The target is a superinfection exclusion protein from Alkanindiges hydrocarboniclasticus, possibly one domain of it, and the starting design is a minibinder of three helices.

Target sequence: MTGSKPDNNTAINNQAGNFKNPLRVWWIPQFPMDEPFYVAVNTVEEGRLIMDTLAKYDIFQFENRIKPDYSNAGGLEEFEDGEWHEWQNEEGDTIDDLLRAEAGV

Starting design: QNEIQFKQKKLLKLYYKVLKKKATEGDLEELYKLMEELVKELVKLVKEDGSEENILKLANFEESAVIMKETVKKKMQ

The predicted pose of the binder on its target:
């Protein structure tokens, strides 16, 4: 009934046998869109890779005249206590903060 | 120009909060403020450089702002 996929009730069992909160990337490649593109991921590093790939694909589409520009935004979310929240590391950095620091190197 | 791109990304992140029905009154105030600021800056850009590209940027943003405002009304009901 809902348009959400993949299923939000999947807890990902990891190496230590502990369940981790689900993670997803949200992405809006070009305004205006009614619903963001979502990609479920298992780790923060997968989220970083997906976001980098989506950004590169937007540029590819622009350079090949598939779209007239690209004005994108995205982020990584963590499902906790029945809701999706912006993921942050222990230091309060968002995925955007980490990606910005990496680009500077 | 870099300021315009920064504000556009910030506006889109606020719009995402609207789509999730998590925008606060403060978020909505900033969203509308950014829309007004961006129109003014794009008008200024067109006045400084009336190229077809800049005219299209302004027209596209104005159309997008109308759609964004309609979505805000819908989600806040």
């Amino acid at each position: 009934m809902t348009g959400s996929k993949p299923d939000n009730n999947t807890a990902i069992n990891n190496q230590a046998g502990n369940f981790k909160n689900p993670l997803r990337v949200w992405w809006i490649p070009q305004f205006p869109m009614d619903e963001p593109f979502y990609v479920a991921v298992n780790t923060v590093e997968e989220g970083r890779l997906i976001m980098d790939t989506l950004a590169k694909y937007d540029i590819f589409q622009f350079e090949n005249r598939i779209k007239p520009d690209y004005s994108n935004a995205g982020g990584l979310e963590e499902f906790e206590d029945g809701e999706w929240h912006e993921w942050q590391n222990e230091e309060g950095d968002t995925i955007d903060d980490l990606l910005r620091a990496e680009a500077g190197v | 120009q870099n300021e315009i791109q920064f504000k556009q990304k910030k506006l889109l992140k606020l719009y995402y909060k609207v789509l999730k029905k998590k925008a606060t009154e403060g978020d909505l105030e900033e969203l509308y403020k950014l829309m007004e600021e961006l129109v003014k800056e794009l008008v200024k850009l067109v006045k400084e450089d009336g190229s077809e590209e800049n005219i299209l940027k302004l027209a596209n943003f104005e159309e997008s702002a109308v759609i964004m405002k309609e979505t805000v009304k819908k989600k806040m009901q």

The binder lays its first and third helices across one face of the target. In the first helix, Leu12 rests in a patch formed by the target's Ile28, Phe31, Asn72 and Ala73, while Tyr16 lies against Trp26, Pro36 and Glu77 and hydrogen-bonds to that glutamate. Lysines surround this core: Lys13 pairs with the target's Asp96, Lys20 with Glu77 and, in the loop after the helix, Lys22 with Glu83. From the third helix, Ser64, Ile67 and Met68 meet the target's Phe31 and Pro32. Every structure here is a computer model, and every verdict on binding is a prediction drawn from such models, not a measurement.

If the binder undergoes the first substitution, lysine in place of Gln8, its complex with the target is predicted to form more readily. Gln8, in the first helix, only grazes the target's Ser71. Lys8 hydrogen-bonds to Ser71, lies against Phe31 and forms a salt bridge with Asp69, though the binder's Tyr15 loses its contact with Phe31. The new positive charge beside an aspartate probably accounts for the gain. Lys8 joins the template.

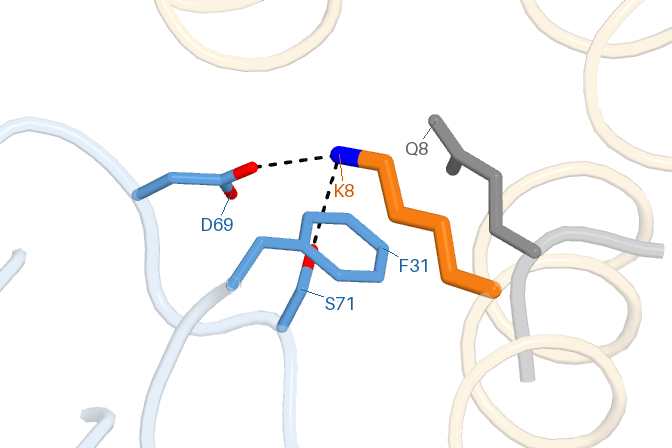
Lysine in place of Gln8, with the old side chain gray, the new one orange, and the target's Phe31, Asp69 and Ser71 blue. These views use one predicted model apiece and draw its polar contacts as dashes; the discussion ignores those that don't recur across predictions.

In the next round, threonine in place of Lys13 together with methionine in place of Tyr16 is expected to lower affinity for the target severely. In the template, Lys13 pairs with the target's Asp96, and Tyr16 lies among Trp26, Ile28, Pro36 and Tyr38, hydrogen-bonding to Tyr38 and Glu77. The altered binder has no reliable modelled placement, so there are no new contacts to read. Losing a charge and a polar aromatic ring together plausibly hurts, but the shares cannot be separated. The template stands.

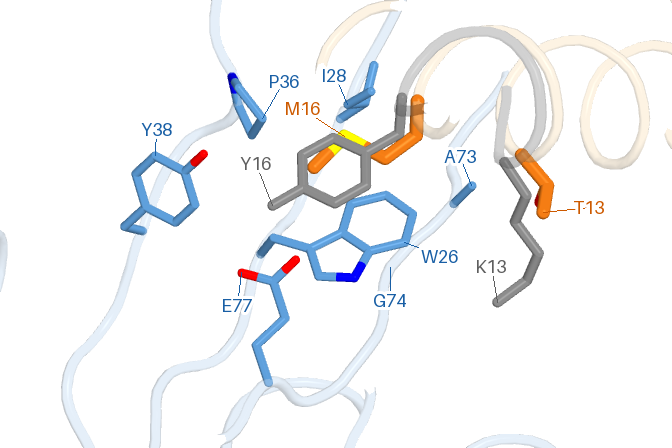
Methionine in place of Tyr16 and threonine in place of Lys13, near the target's Trp26, Ile28, Pro36, Tyr38, Ala73, Gly74 and Glu77.

The form of the binder with isoleucine in place of Met68 is predicted to grip the target just as tightly. This third-helix residue touches the target's Phe31 before and after the substitution. One hydrophobic side chain seems to stand in for another of similar size. The template keeps Met68.

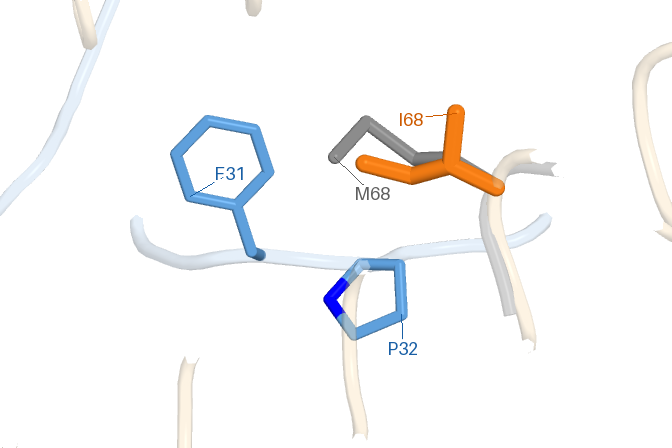
Isoleucine in place of Met68, near the target's Phe31 and Pro32.

Tryptophan in place of Leu12, joined by glutamate in place of Tyr16, appears strongly detrimental to predicted binding. Leu12 starts out against Ile28, Phe31, Asn72 and Ala73 of the target, and Tyr16 in its aromatic and proline-lined site. Again the model offers no trustworthy placement. A negative charge at position 16 would sit near the target's Glu77, a likely source of repulsion, but the tryptophan may be equally to blame. Neither substitution is kept.

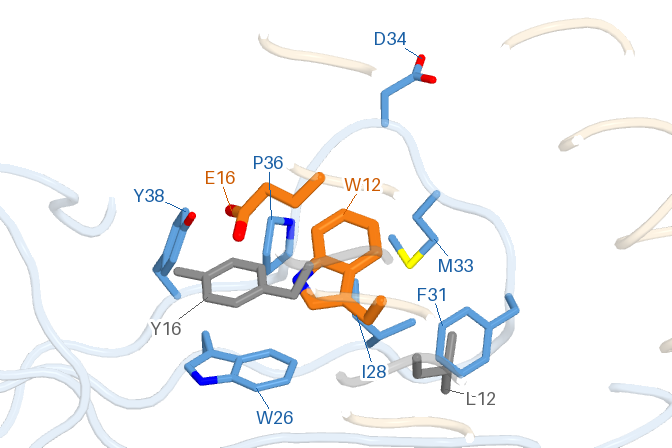
Tryptophan in place of Leu12 and glutamate in place of Tyr16, near the target's Trp26, Ile28, Phe31, Met33, Asp34, Pro36 and Tyr38.

Tyrosine in place of Asn60, when placed in the template, shifts predicted binding to the target favorably, and by a large margin. Asn60, in the third helix, sits at the edge of the target's Gln30 and Pro68 with little real contact. Tyr60 rests against both, and against Phe31 and Asp69 as well. Nearby, the binder's Ser64 gains a hydrogen bond to the backbone of Gln30, while Lys8 gives up its bond to Ser71. The broad, partly polar ring probably suits this mixed surface. Tyr60 enters the template.

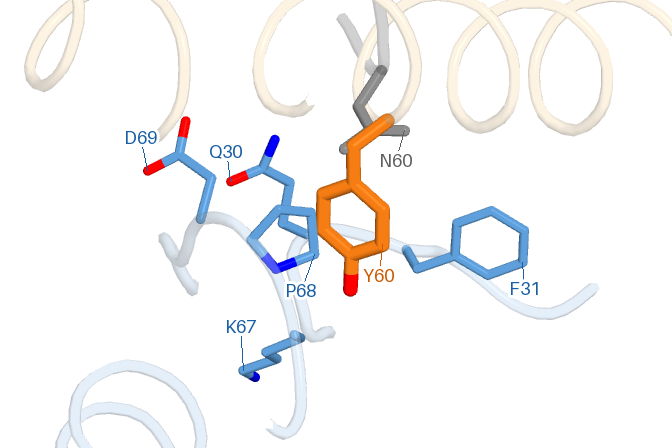
Tyrosine in place of Asn60, near the target's Gln30, Phe31, Lys67, Pro68 and Asp69.

Should arginine in place of Lys13 and aspartate in place of Met68 be adopted together, the target is expected to be held more weakly. Arg13 trades the salt bridge with the target's Asp96 for one with Glu86, and adds contacts with Trp26 and the backbone of Gly74. Asp68 loses Met68's contact with Pro32 and finds no lasting partner. A charged group replacing a hydrophobic one is a plausible cost, but the pair is not separated. The template is unchanged.

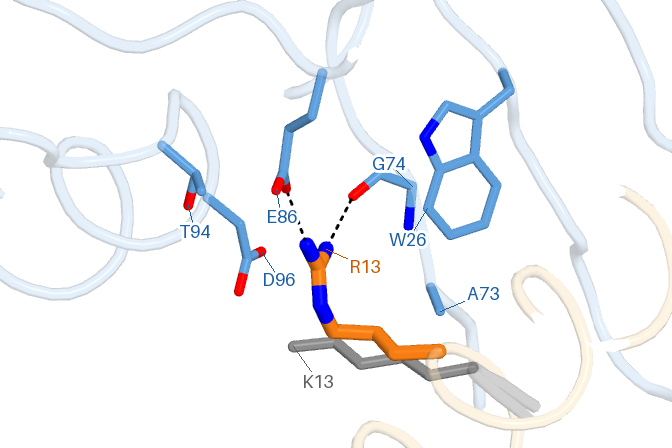
Arginine in place of Lys13, near the target's Trp26, Ala73, Gly74, Glu86, Thr94 and Asp96.

If the binder undergoes substitution of arginine for Lys57, its complex with the target is predicted to form less readily. Lys57, in the third helix, lies against the target's Asp69. Arg57 does the same and adds a salt bridge, so the contacts do not explain the loss. Lys57 stays.

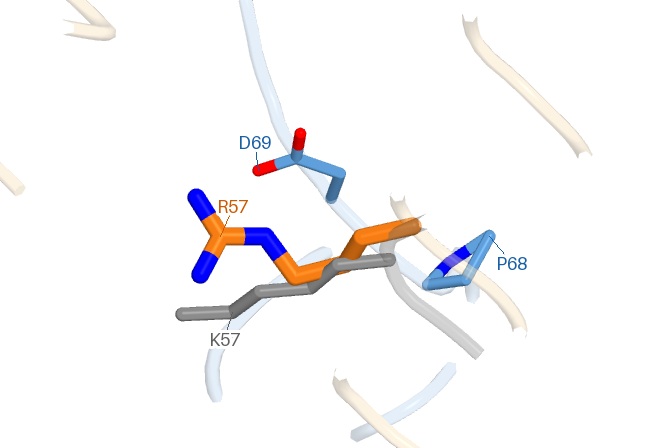
Arginine in place of Lys57, near the target's Pro68 and Asp69.

Histidine in place of Leu12 is expected to lower affinity for the target greatly. Leu12 now rests against the target's Asn72 and Ala73; His12 turns to Ile28 and Gln30 instead. The binder's Lys9 also loses its hydrogen bond to the backbone of Asn72, and Tyr15 its contact with Ile28. A polar ring is probably a poor substitute for a hydrophobic chain here. Leu12 remains in the template.

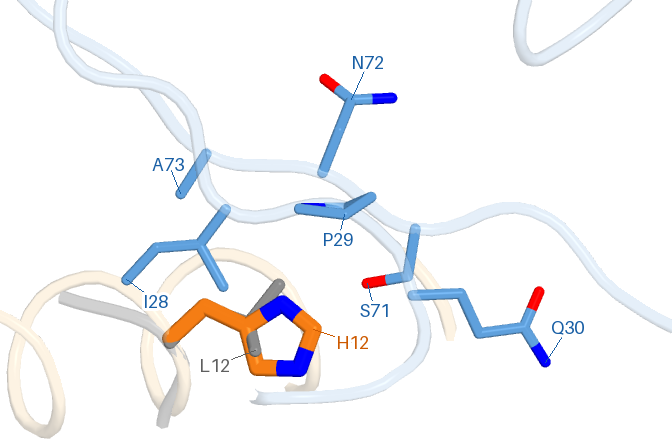
Histidine in place of Leu12, near the target's Ile28, Pro29, Gln30, Ser71, Asn72 and Ala73.

The form with phenylalanine in place of Leu12 is predicted to grip the target less tightly. Phe12 keeps Asn72 and Ala73 and reaches Ile28, Gln30 and Pro32 too, yet the binder's Tyr60 loses Phe31, and Lys8 and Tyr15 lose contacts of their own. The larger ring may crowd its neighbors, gaining surface at their expense. The template still carries Leu12.

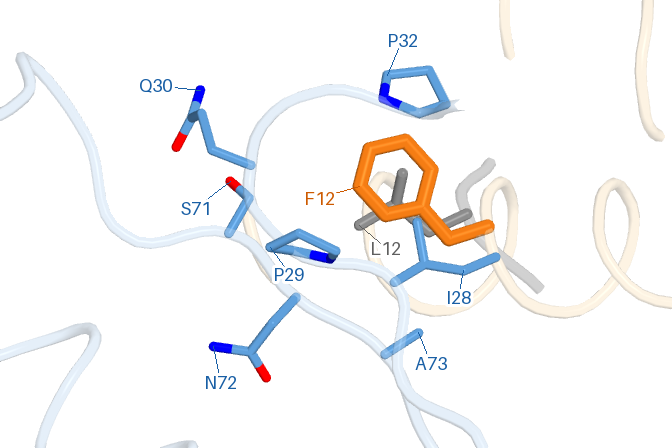
Phenylalanine in place of Leu12, near the target's Ile28, Pro29, Gln30, Pro32, Ser71, Asn72 and Ala73.

Histidine in place of Glu63 appears inconsequential for predicted binding. Both side chains, in the third helix, lie against the target's Phe31. The glutamate's negative charge therefore seems to matter little at this spot. The template keeps Glu63.

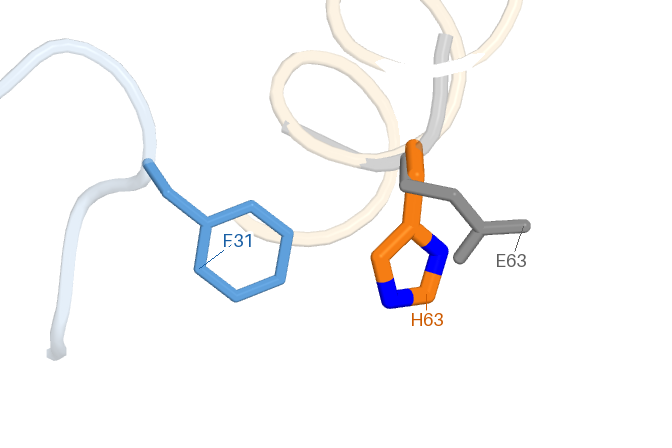
Histidine in place of Glu63, near the target's Phe31.

Phenylalanine in place of Tyr60, when placed in the template, shifts predicted binding to the target unfavorably. Phe60 still touches the target's Gln30 and Pro68 but lets go of Phe31 and Asp69, and the binder's Ser64 loses its hydrogen bond to the backbone of Gln30. Only a hydroxyl separates the two side chains, so its polarity probably helps, although no hydrogen bond from Tyr60 is modelled. Tyr60 is retained.

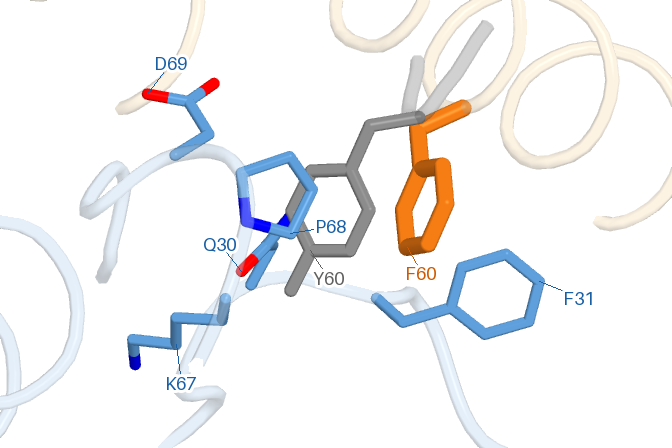
Phenylalanine in place of Tyr60, near the target's Gln30, Phe31, Lys67, Pro68 and Asp69.

Should valine in place of Met68 be adopted, the target is expected to be held more weakly. Met68 lies against the target's Pro32, whereas Val68 meets Phe31 instead. Ser64 again loses its bond to the backbone of Gln30, and Leu56 its contact with Pro68. The shorter side chain may simply reach less far. Met68 stays.

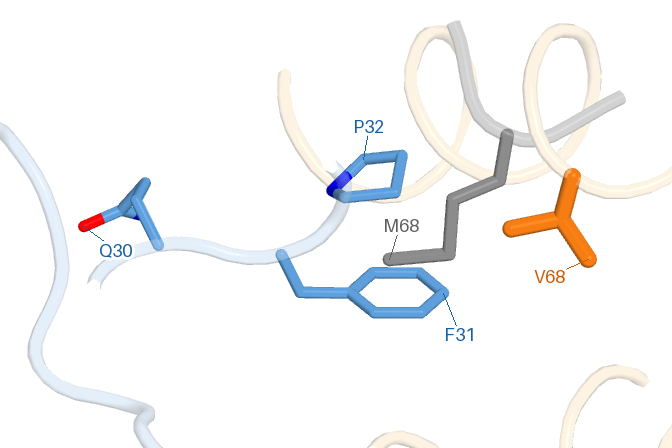
Valine in place of Met68, near the target's Gln30, Phe31 and Pro32.

If the binder undergoes a double substitution, glutamine in place of Tyr60 and phenylalanine in place of Met68, its complex with the target is predicted to form far less readily. Gln60 makes a hydrogen bond to the target's Gln30 but abandons Phe31, Pro68 and Asp69; Phe68 moves from Pro32 to Phe31. Loss of the aromatic ring at position 60 is a likely contributor, though the two changes are not told apart. The template is unaltered.

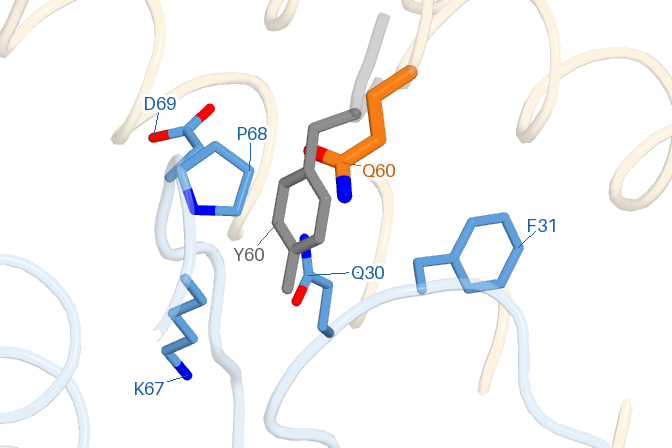
Glutamine in place of Tyr60, near the target's Gln30, Phe31, Lys67, Pro68 and Asp69.

Alanine in place of Glu63, together with isoleucine in place of Thr71, is expected to raise affinity for the target. Ala63 retreats from the target's Phe31. Near the end of the third helix, Thr71 scarcely meets Asp34, while Ile71 lies against both Met33 and Asp34. Added hydrophobic contact with Met33 is a plausible cause, but neither substitution is tested alone. Both enter the template.

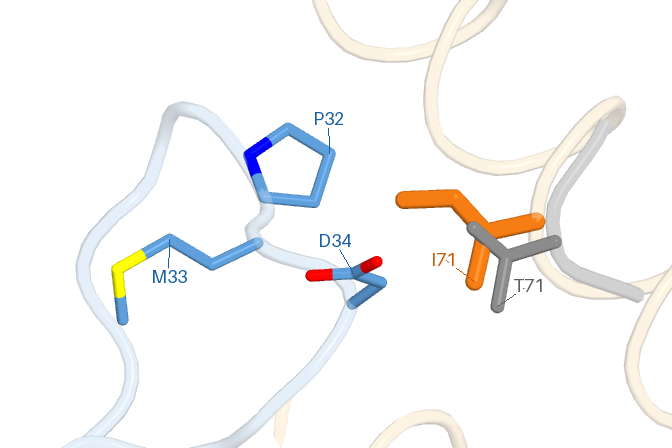
Isoleucine in place of Thr71, near the target's Pro32, Met33 and Asp34.

The form with methionine in place of Asn2 is predicted to grip the target just as tightly. Neither side chain, at the start of the first helix, has a lasting contact with the target, which fits the lack of effect. The template keeps Asn2.

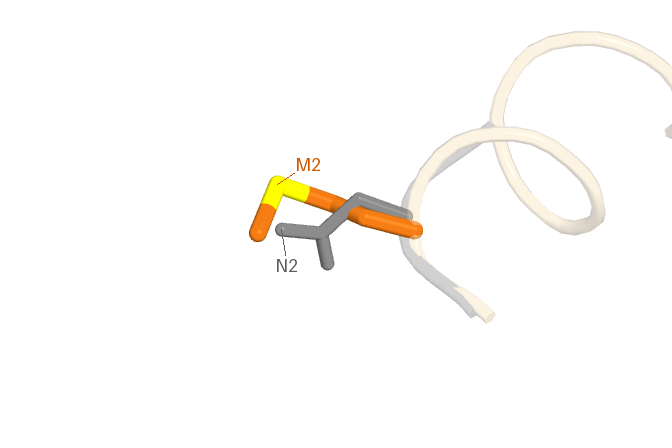
Methionine in place of Asn2, with no target residue close enough to be drawn.

Arginine in place of Tyr15 appears severely detrimental to predicted binding. Tyr15 lies against the target's Ile28 and Pro32 and hydrogen-bonds to the backbone of Met33. Arg15 keeps that bond but loses both hydrophobic neighbors, and the binder's Lys8 loses its bond to Gln30. A charged chain probably cannot replace the aromatic ring here. Tyr15 remains.

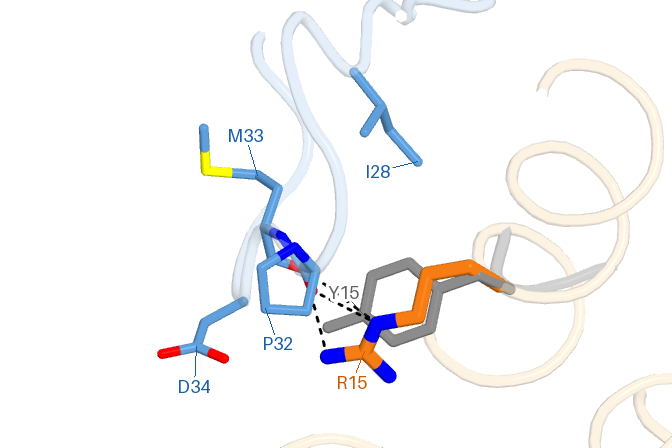
Arginine in place of Tyr15, near the target's Ile28, Pro32, Met33 and Asp34.

Alanine in place of Leu56 with arginine in place of Lys74, when placed in the template, leaves predicted binding to the target where it was. Ala56 rests against the target's Pro68, which Leu56 hardly meets, and Arg74 gains a salt bridge with Asp34. The binder's Tyr16 loses its hydrogen bond to Tyr38, which may offset these gains. Neither change is carried forward.

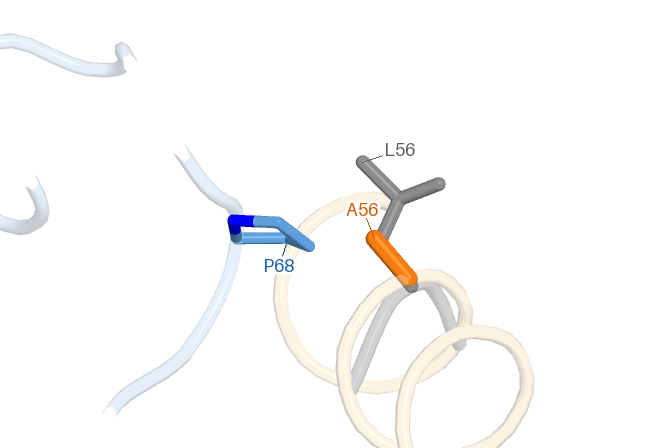
Alanine in place of Leu56, near the target's Pro68.

Should alanine in place of Ile67 be adopted, the target is expected to be held equally tightly. Both side chains touch the target's Phe31 and Pro32, so the smaller one apparently suffices. The template keeps Ile67.

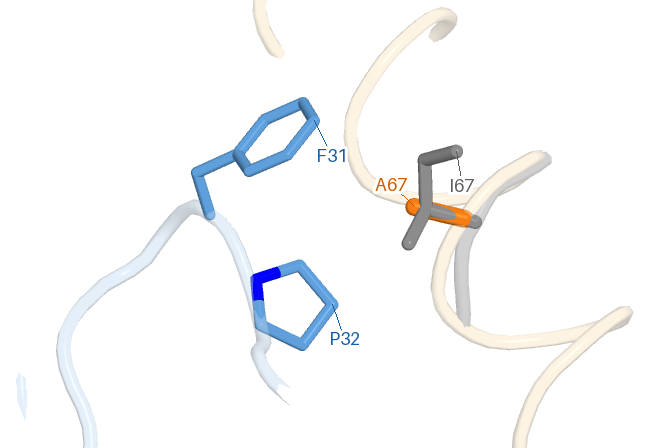
Alanine in place of Ile67, near the target's Phe31 and Pro32.

The best design is therefore the template with Lys8, Tyr60, Ala63 and Ile71, predicted to bind far better than the starting design.

Final design: QNEIQFKKKKLLKLYYKVLKKKATEGDLEELYKLMEELVKELVKLVKEDGSEENILKLAYFEASAVIMKEIVKKKMQ

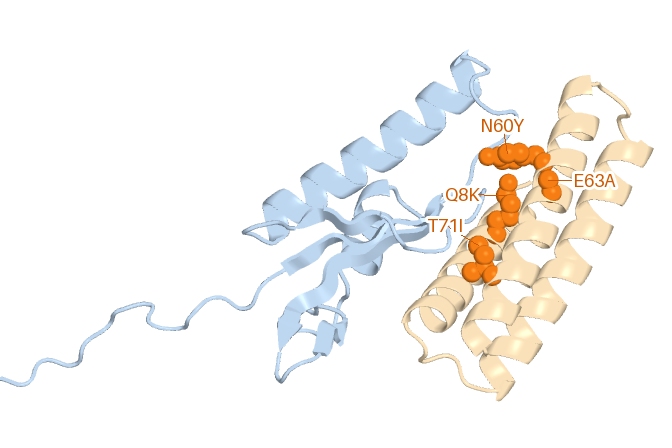
The whole final complex, with the target pale blue, the binder pale orange, and the side chains that differ from the start shown as orange spheres.

Taken together, the predictions favor a binder whose first helix supplies a compact hydrophobic residue at position 12, facing the target's Asn72 and Ala73; histidine and phenylalanine both do worse there. They favor tyrosine at position 15, against Ile28 and Pro32, where arginine fails badly. Tyrosine at 16 looks valuable among Trp26, Pro36 and Glu77, but it is only ever changed alongside a neighbor.

Around this core, the target's acidic residues call for basic partners: Lys8 for Asp69, Lys13 for Asp96, Lys20 for Glu77 and Lys22 for Glu83. Only Lys8 is supported by a substitution of its own; Lys13 is changed only in pairs, and the other two are never varied. Nor is more charge always better, since arginine at position 57 is predicted to weaken binding despite an added salt bridge.

On the third helix, position 60 wants tyrosine, whose ring and hydroxyl both seem to count beside Gln30, Phe31, Pro68 and Asp69. Position 68 suits methionine, tolerates isoleucine in the early template, and does less well with valine. Isoleucine at 71 is promising beside Met33, though it arrives together with Ala63. Positions 2, 63 and 67 look forgiving. What the predictions advise against is a bulky or polar ring at 12, a charge in place of Tyr15, and the loss of the aromatic ring or its hydroxyl at 60.